Minibinder design against an archaeal dihydroneopterin aldolase

The binder covers a largely nonpolar surface of an archaeal dihydroneopterin aldolase: an alanine-rich helix, the end of another helix, the short proline-bearing strand between them, and a loop with two tyrosines. The binder has 72 residues and reaches this surface with its N-terminal loop and first two helices. All structures and binding outcomes here are predictions, with no measurements behind them.

Target sequence: MTKDPTRAHFAGTDRDRAAFEAGIKLGSILHQFVGAPLTADTAGALERAIEAGTRVQPLVEAVRVRIDRGRLRTRGPYAYATVSEDLLDAEVTVRVGRARAVGVLRYVAELDYPLMYLKDITGGPAKD

Starting binder: GNFNFDLDALSPETVLYLFLSQKKLKEEGYDVPYESFEKFAKILQEKEEKGEKLSFEETYEKYKKLVEEENQ

Modelled complex:
Amino acid sequence: MTKDPTRAHFAGTDRDRAAFEAGIKLGSILHQFVGAPLTADTAGALERAIEAGTRVQPLVEAVRVRIDRGRLRTRGPYAYATVSEDLLDAEVTVRVGRARAVGVLRYVAELDYPLMYLKDITGGPAKD
Amino acid sequence: GNFNFDLDALSPETVLYLFLSQKKLKEEGYDVPYESFEKFAKILQEKEEKGEKLSFEETYEKYKKLVEEENQ
């Protein structure tokens, strides 16, 4: 993998960038896949596709995506559903130098909201 | 399930390109019904069975052509 040519454009610390990049990756997953056609039988293939596409992006160390099959509602003559915000559960780990951020996209039922948040952020310089 | 094609037979990269191409076509204003998605997925499955791998651009262009023909 070639060195990231955009590094010089980023202000702040490696921890700041790791947090920012985790948010970008989560937002991308949500926006790219909401509306995608889906059945219980095809959800696994979509999970793997999202993980593969995310894993190859710069700074991504790990990704796990799950689609809640229990909430699928089919419509129309072909008995398929579509991905909605409440079906996606994703966890993305980003590493920038020694800094590591873990971002989560998760539907929180008591909030009725697909929350994106930092689960963890560690390592890297404390301040510059 | 209800599909007579198998997305698990496609590589994750090809499945990704299928979904991204559909989204791009919808964003560009094309009518991309589920029937077109299913038909194109079958075409991709047949191509992969023959050892043919498409780039994203090739996938998008072929899907676009299918959709254009069906919208006429």

Each mutant is built on the best design so far and compared with it. Swaps always refer to the binder.

Mutant 1. F5Y+Y34M+E52I changes two loop residues that lack steady target contacts, along with Y34, which lies against target P37, Y78 and Y80. Predicted binding is sharply reduced. No reliable pose emerges, so contacts cannot show which swap is responsible.

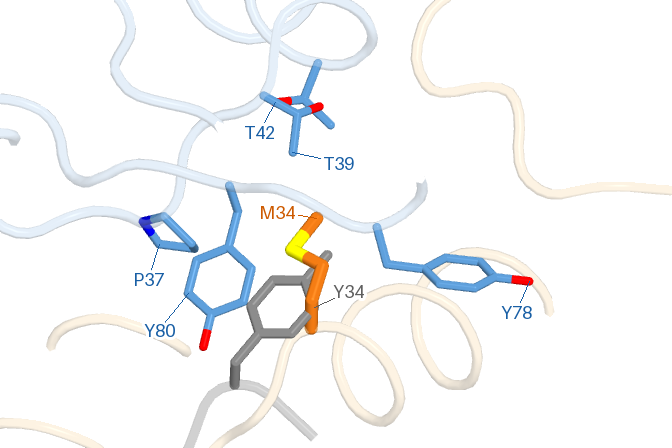
Y34M near target P37, T39, Y78 and Y80, with the old side chain gray, the new one orange and target residues blue. Dashes in these pictures mark polar contacts in a single prediction; the description keeps to bonds found in a majority of the models.

Mutant 2. Y34M alone replaces the second-helix tyrosine that touches target P37, Y78 and Y80. Predicted binding is essentially unchanged, and the starting design stays. The flexible methionine keeps target Y80 and reaches T39, apparently an even trade. Mutant 1's loss therefore probably involves one or both loop swaps.

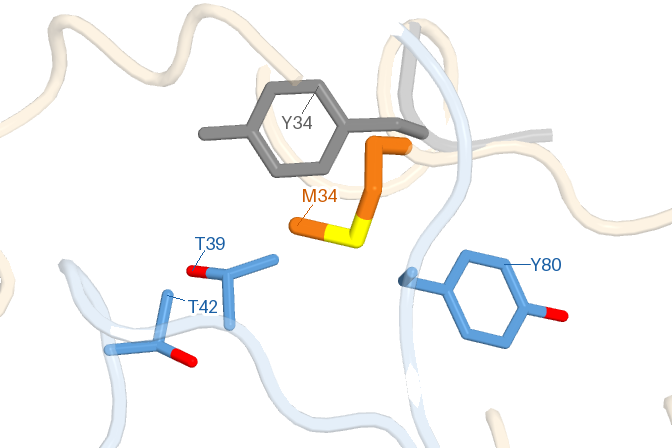
Y34M with target T39, T42 and Y80, the old binder overlaid on the new pose.

Mutant 3. K26H replaces a first-helix lysine that only grazes target G35. The calculation strongly disfavors it. The histidine meets target P37 and Y80, the pose shifts, and binder Y34 loses target P37. The ring may compete with Y34 for that proline.

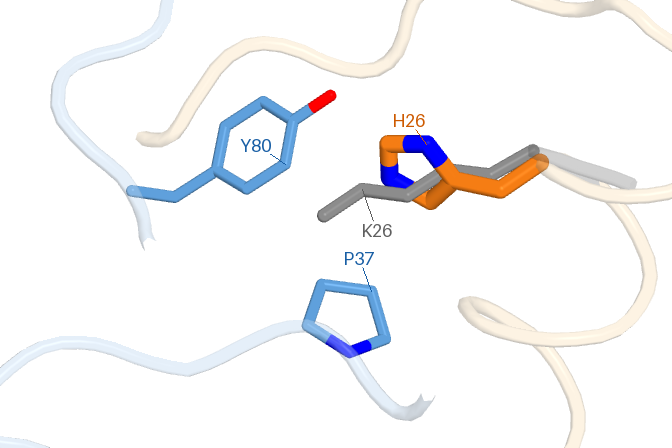
K26H with target P37 and Y80, the old binder overlaid on the new pose.

Mutant 4. L16H changes a first-helix leucine resting on target F33 and A49. Predicted binding falls steeply. The binder cannot be placed with confidence, plausibly because a polar ring suits this hydrophobic patch poorly.

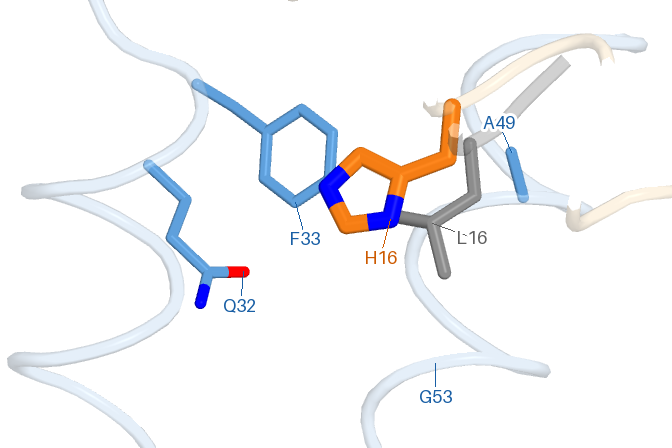
L16H beside target Q32, F33, A49 and G53.

Mutant 5. L7V+P12A+L16W alters the contacts of L7 with target T42 and A45, P12 with target R48, and L16 with target F33 and A49. The set is heavily disfavored by the calculation and yields no dependable pose. Tryptophan may be too bulky at position 16, though the two smaller side chains could also cost packing.

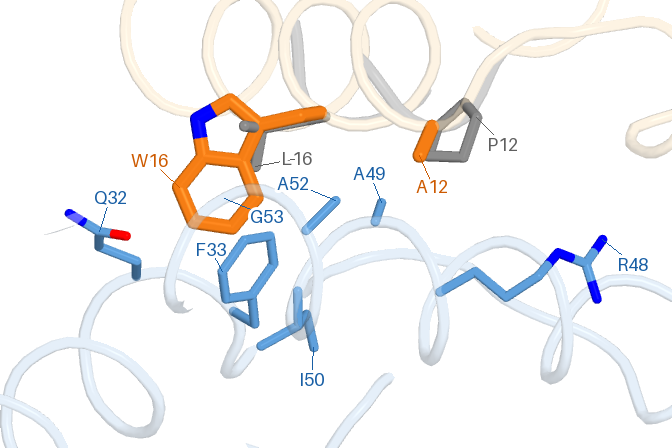
L16W and P12A near target F33, R48, A49 and A52.

Mutant 6. L7Y+K23H+E35V replaces L7, which touches target T42 and A45; K23, which hydrogen-bonds to the backbone of target H31; and E35, which touches target Y78. Predicted binding is greatly reduced, and the pose is uncertain. Histidine may lack lysine's reach to the backbone, but its effect is not isolated.

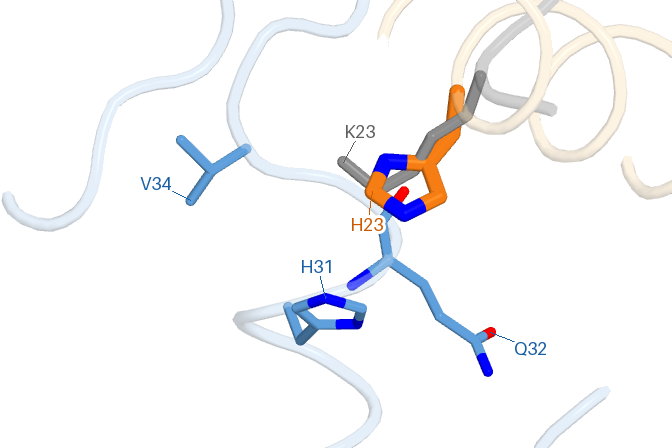
K23H beside target H31, Q32 and V34.

Mutant 7. V15I adds one carbon to a first-helix valine facing target A45 and A49. The calculation strongly disfavors the swap and finds no trustworthy pose. A possible reason is that this version of the binder leaves little room between the two helices.

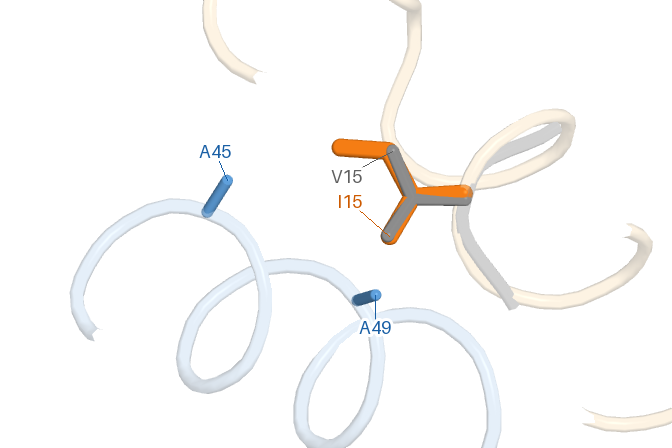
V15I opposite target A45 and A49.

Mutant 8. V15A trims the same valine over target A45 and A49. Predicted binding is reduced. Alanine only brushes those two residues, suggesting that it is too small to fill the space.

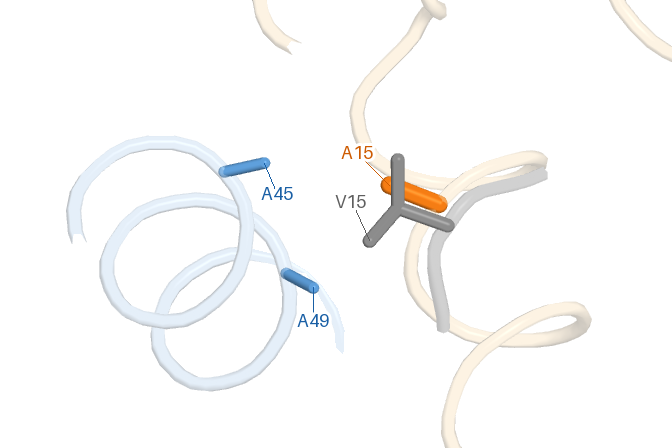
V15A opposite target A45 and A49.

Mutant 9. L16Y+L20H+F37H changes L16 on target F33 and A49, L20 on target Q32 and F33, and F37 on target P37. The result is a large drop in predicted binding, with no reliable pose. All three swaps bring polar groups into hydrophobic contacts, and any of them could contribute.

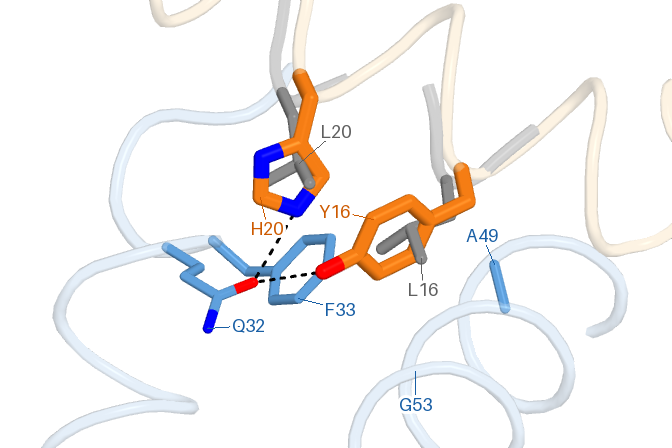
L16Y and L20H near target Q32, F33, A49 and G53.

Mutant 10. K26V+D31P+Y34M replaces the lysine grazing target G35, a loop aspartate without steady contacts, and the tyrosine on target P37, Y78 and Y80. Predicted binding is improved, and all three swaps are carried forward. In a shifted pose, V26 meets target P37, P31 meets target Y78, and M34 meets target T39 and Y80. Since Y34M alone is neutral, the gain probably needs K26V, D31P or both. Valine offers a compact nonpolar surface, and proline may stiffen the loop.

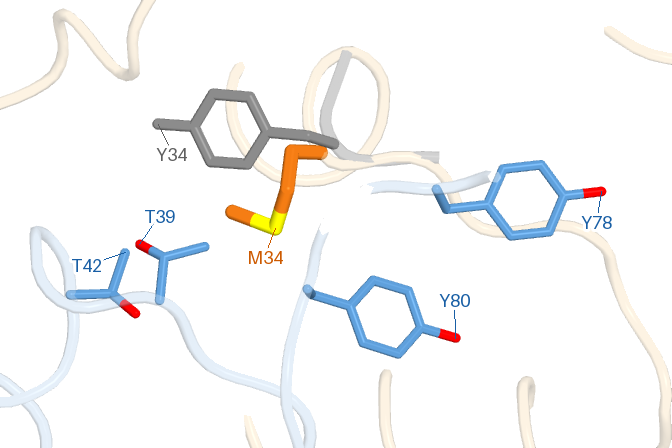
Y34M with target T39, T42, Y78 and Y80, the old binder overlaid on the new pose.

Mutant 11. F19V+Q22I changes two first-helix residues, F19 now against target T42 and L46, and Q22 against target P37. The pair is favored by the calculation and joins the best design so far. V19 touches target A36, P37 and L46, while I22 keeps target P37. Binder F37 gains target P37 and Y80, and binder M34 gains target A79. Together, the aliphatic side chains may let both helices close around the target proline.

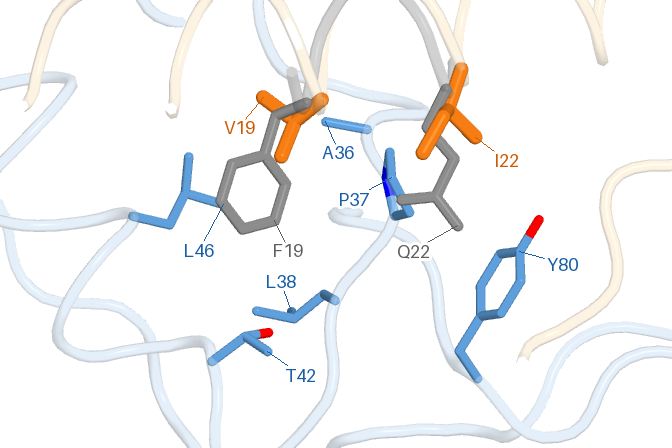
F19V and Q22I among target A36, P37, T42 and L46.

Mutant 12. V15L+I22L+V26Y alters V15 on target A49, I22 on target P37, and V26, which now only skims target R75 and Y80. Predicted binding is much reduced. L15 moves to target A45, L22 keeps target P37, and Y26 reaches target P37, Y80 and T82. Meanwhile, binder F3 loses its backbone hydrogen bond to target D41, P12 loses target A49, and L16 loses target I50. Those losses may outweigh the new contacts.

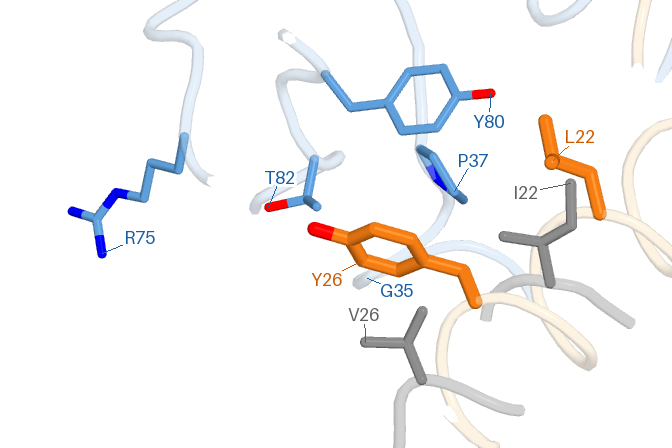
V26Y and I22L near target P37, R75, Y80 and T82.

Mutant 13. I22H replaces the isoleucine lying on target P37. It is disfavored by the calculation. Histidine keeps that contact and hydrogen-bonds to target Y80, but binder F3 loses its bond to target D41, and binder P12 and L16 lose target A49. The local gain seems to unsettle the far end of the interface.

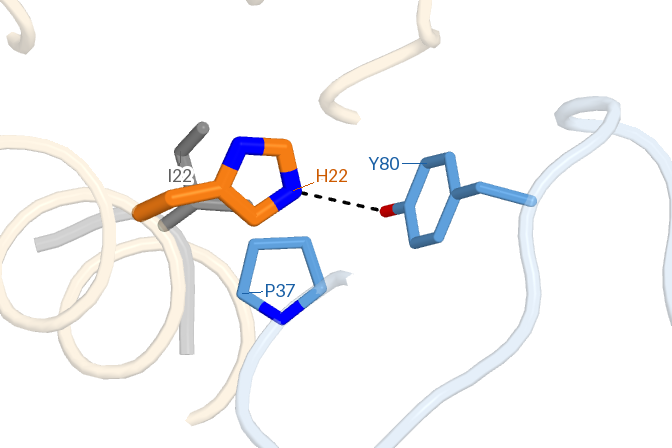
I22H beside target P37 and Y80.

Mutant 14. Y30F removes the hydroxyl from a loop tyrosine in marginal contact with target Y78. Predicted binding stays about level, and the swap is not kept. Phenylalanine makes the same faint contact, so the hydroxyl appears to matter little.

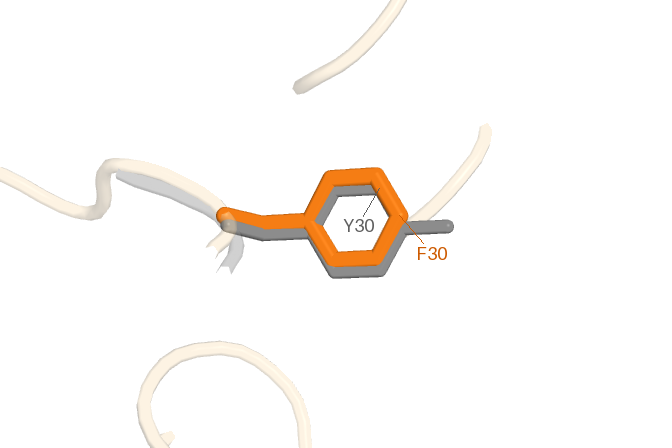
Y30F, with no target residue close enough to draw.

Mutant 15. V15I+F37Y enlarges V15, on target A49, and F37, on target P37 and Y80. The calculation shows no clear preference, so the best design so far stands. Both new residues keep their predecessors' contacts. The contrast with mutant 7 suggests that room for isoleucine depends on the surrounding design, through either the retained swaps or F37Y.

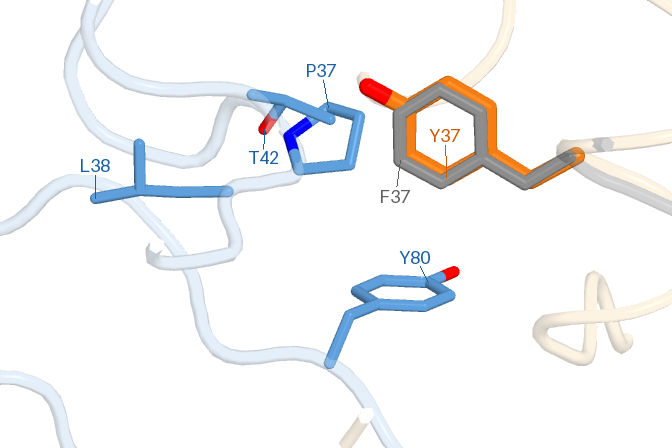
F37Y near target P37, L38, T42 and Y80.

Mutant 16. T14N changes a first-helix threonine with no lasting target contact. Predicted binding improves, and the swap is kept. Asparagine has no steady target partner either, so the contacts do not explain the gain.

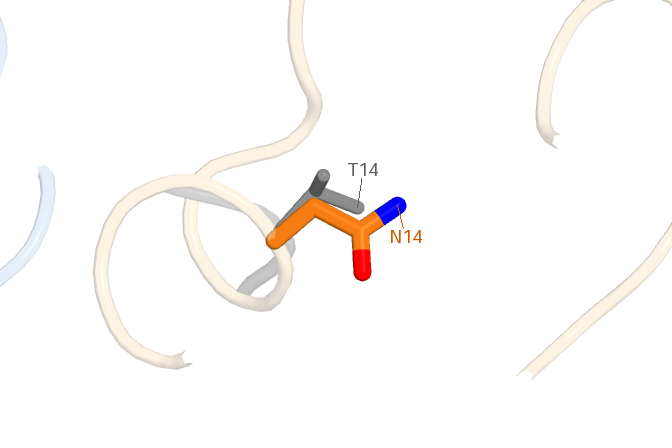
T14N, with no target residue near enough to show.

The best design overall is mutant 16, which carries T14N+F19V+Q22I+K26V+D31P+Y34M. Its predicted binding is greatly improved over the start, and its interface is modelled with confidence.

Final binder: GNFNFDLDALSPENVLYLVLSIKKLVEEGYPVPMESFEKFAKILQEKEEKGEKLSFEETYEKYKKLVEEENQ

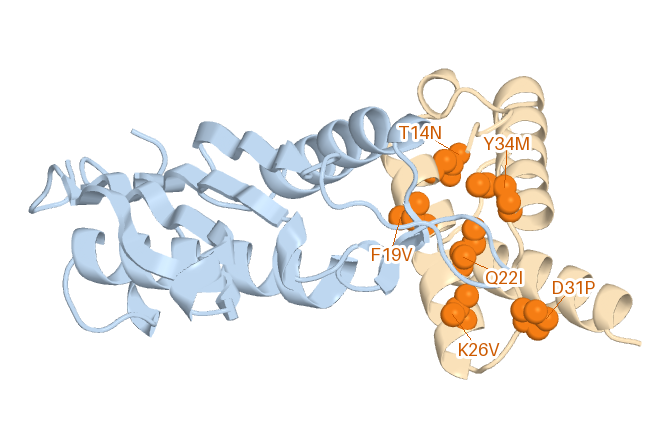
The final complex, with the target pale blue, the binder pale orange and side chains that differ from the start as orange spheres.

Against this target, the predictions favor a row of small to medium nonpolar side chains along the binder's first helix. Binder P12, V15, L16 and L20 cover target F33, A49, I50 and A52. Binder V19, I22 and F37 surround target P37, while binder M34 and F37 lie against target Y80. Tyrosine also appears acceptable at binder position 37. The calculation further favors N14, and V26 with P31 and M34, although N14, V26 and P31 make no steady contacts in the final model.

Polar contacts frame this modelled core. Binder D8 forms a salt bridge with target R48, and the long side chain of binder K23 reaches the backbone of target H31, Q32 and V34. Binder F3 and V32 make backbone hydrogen bonds to target D41 and Y80, respectively. Beside them, binder L7 rests on target T42 and A45, and binder P33 on target Y78.

The predictions disfavor histidine at binder positions 16, 22 and 26, and alanine at 15, where tolerance of isoleucine depends on context. Larger aromatic rings at 16 or 26 appear only in disfavored combinations, so they are suspect, though untested alone. Overall, the calculation favors compact hydrophobic packing across the whole site over extra contacts at one end that loosen the other.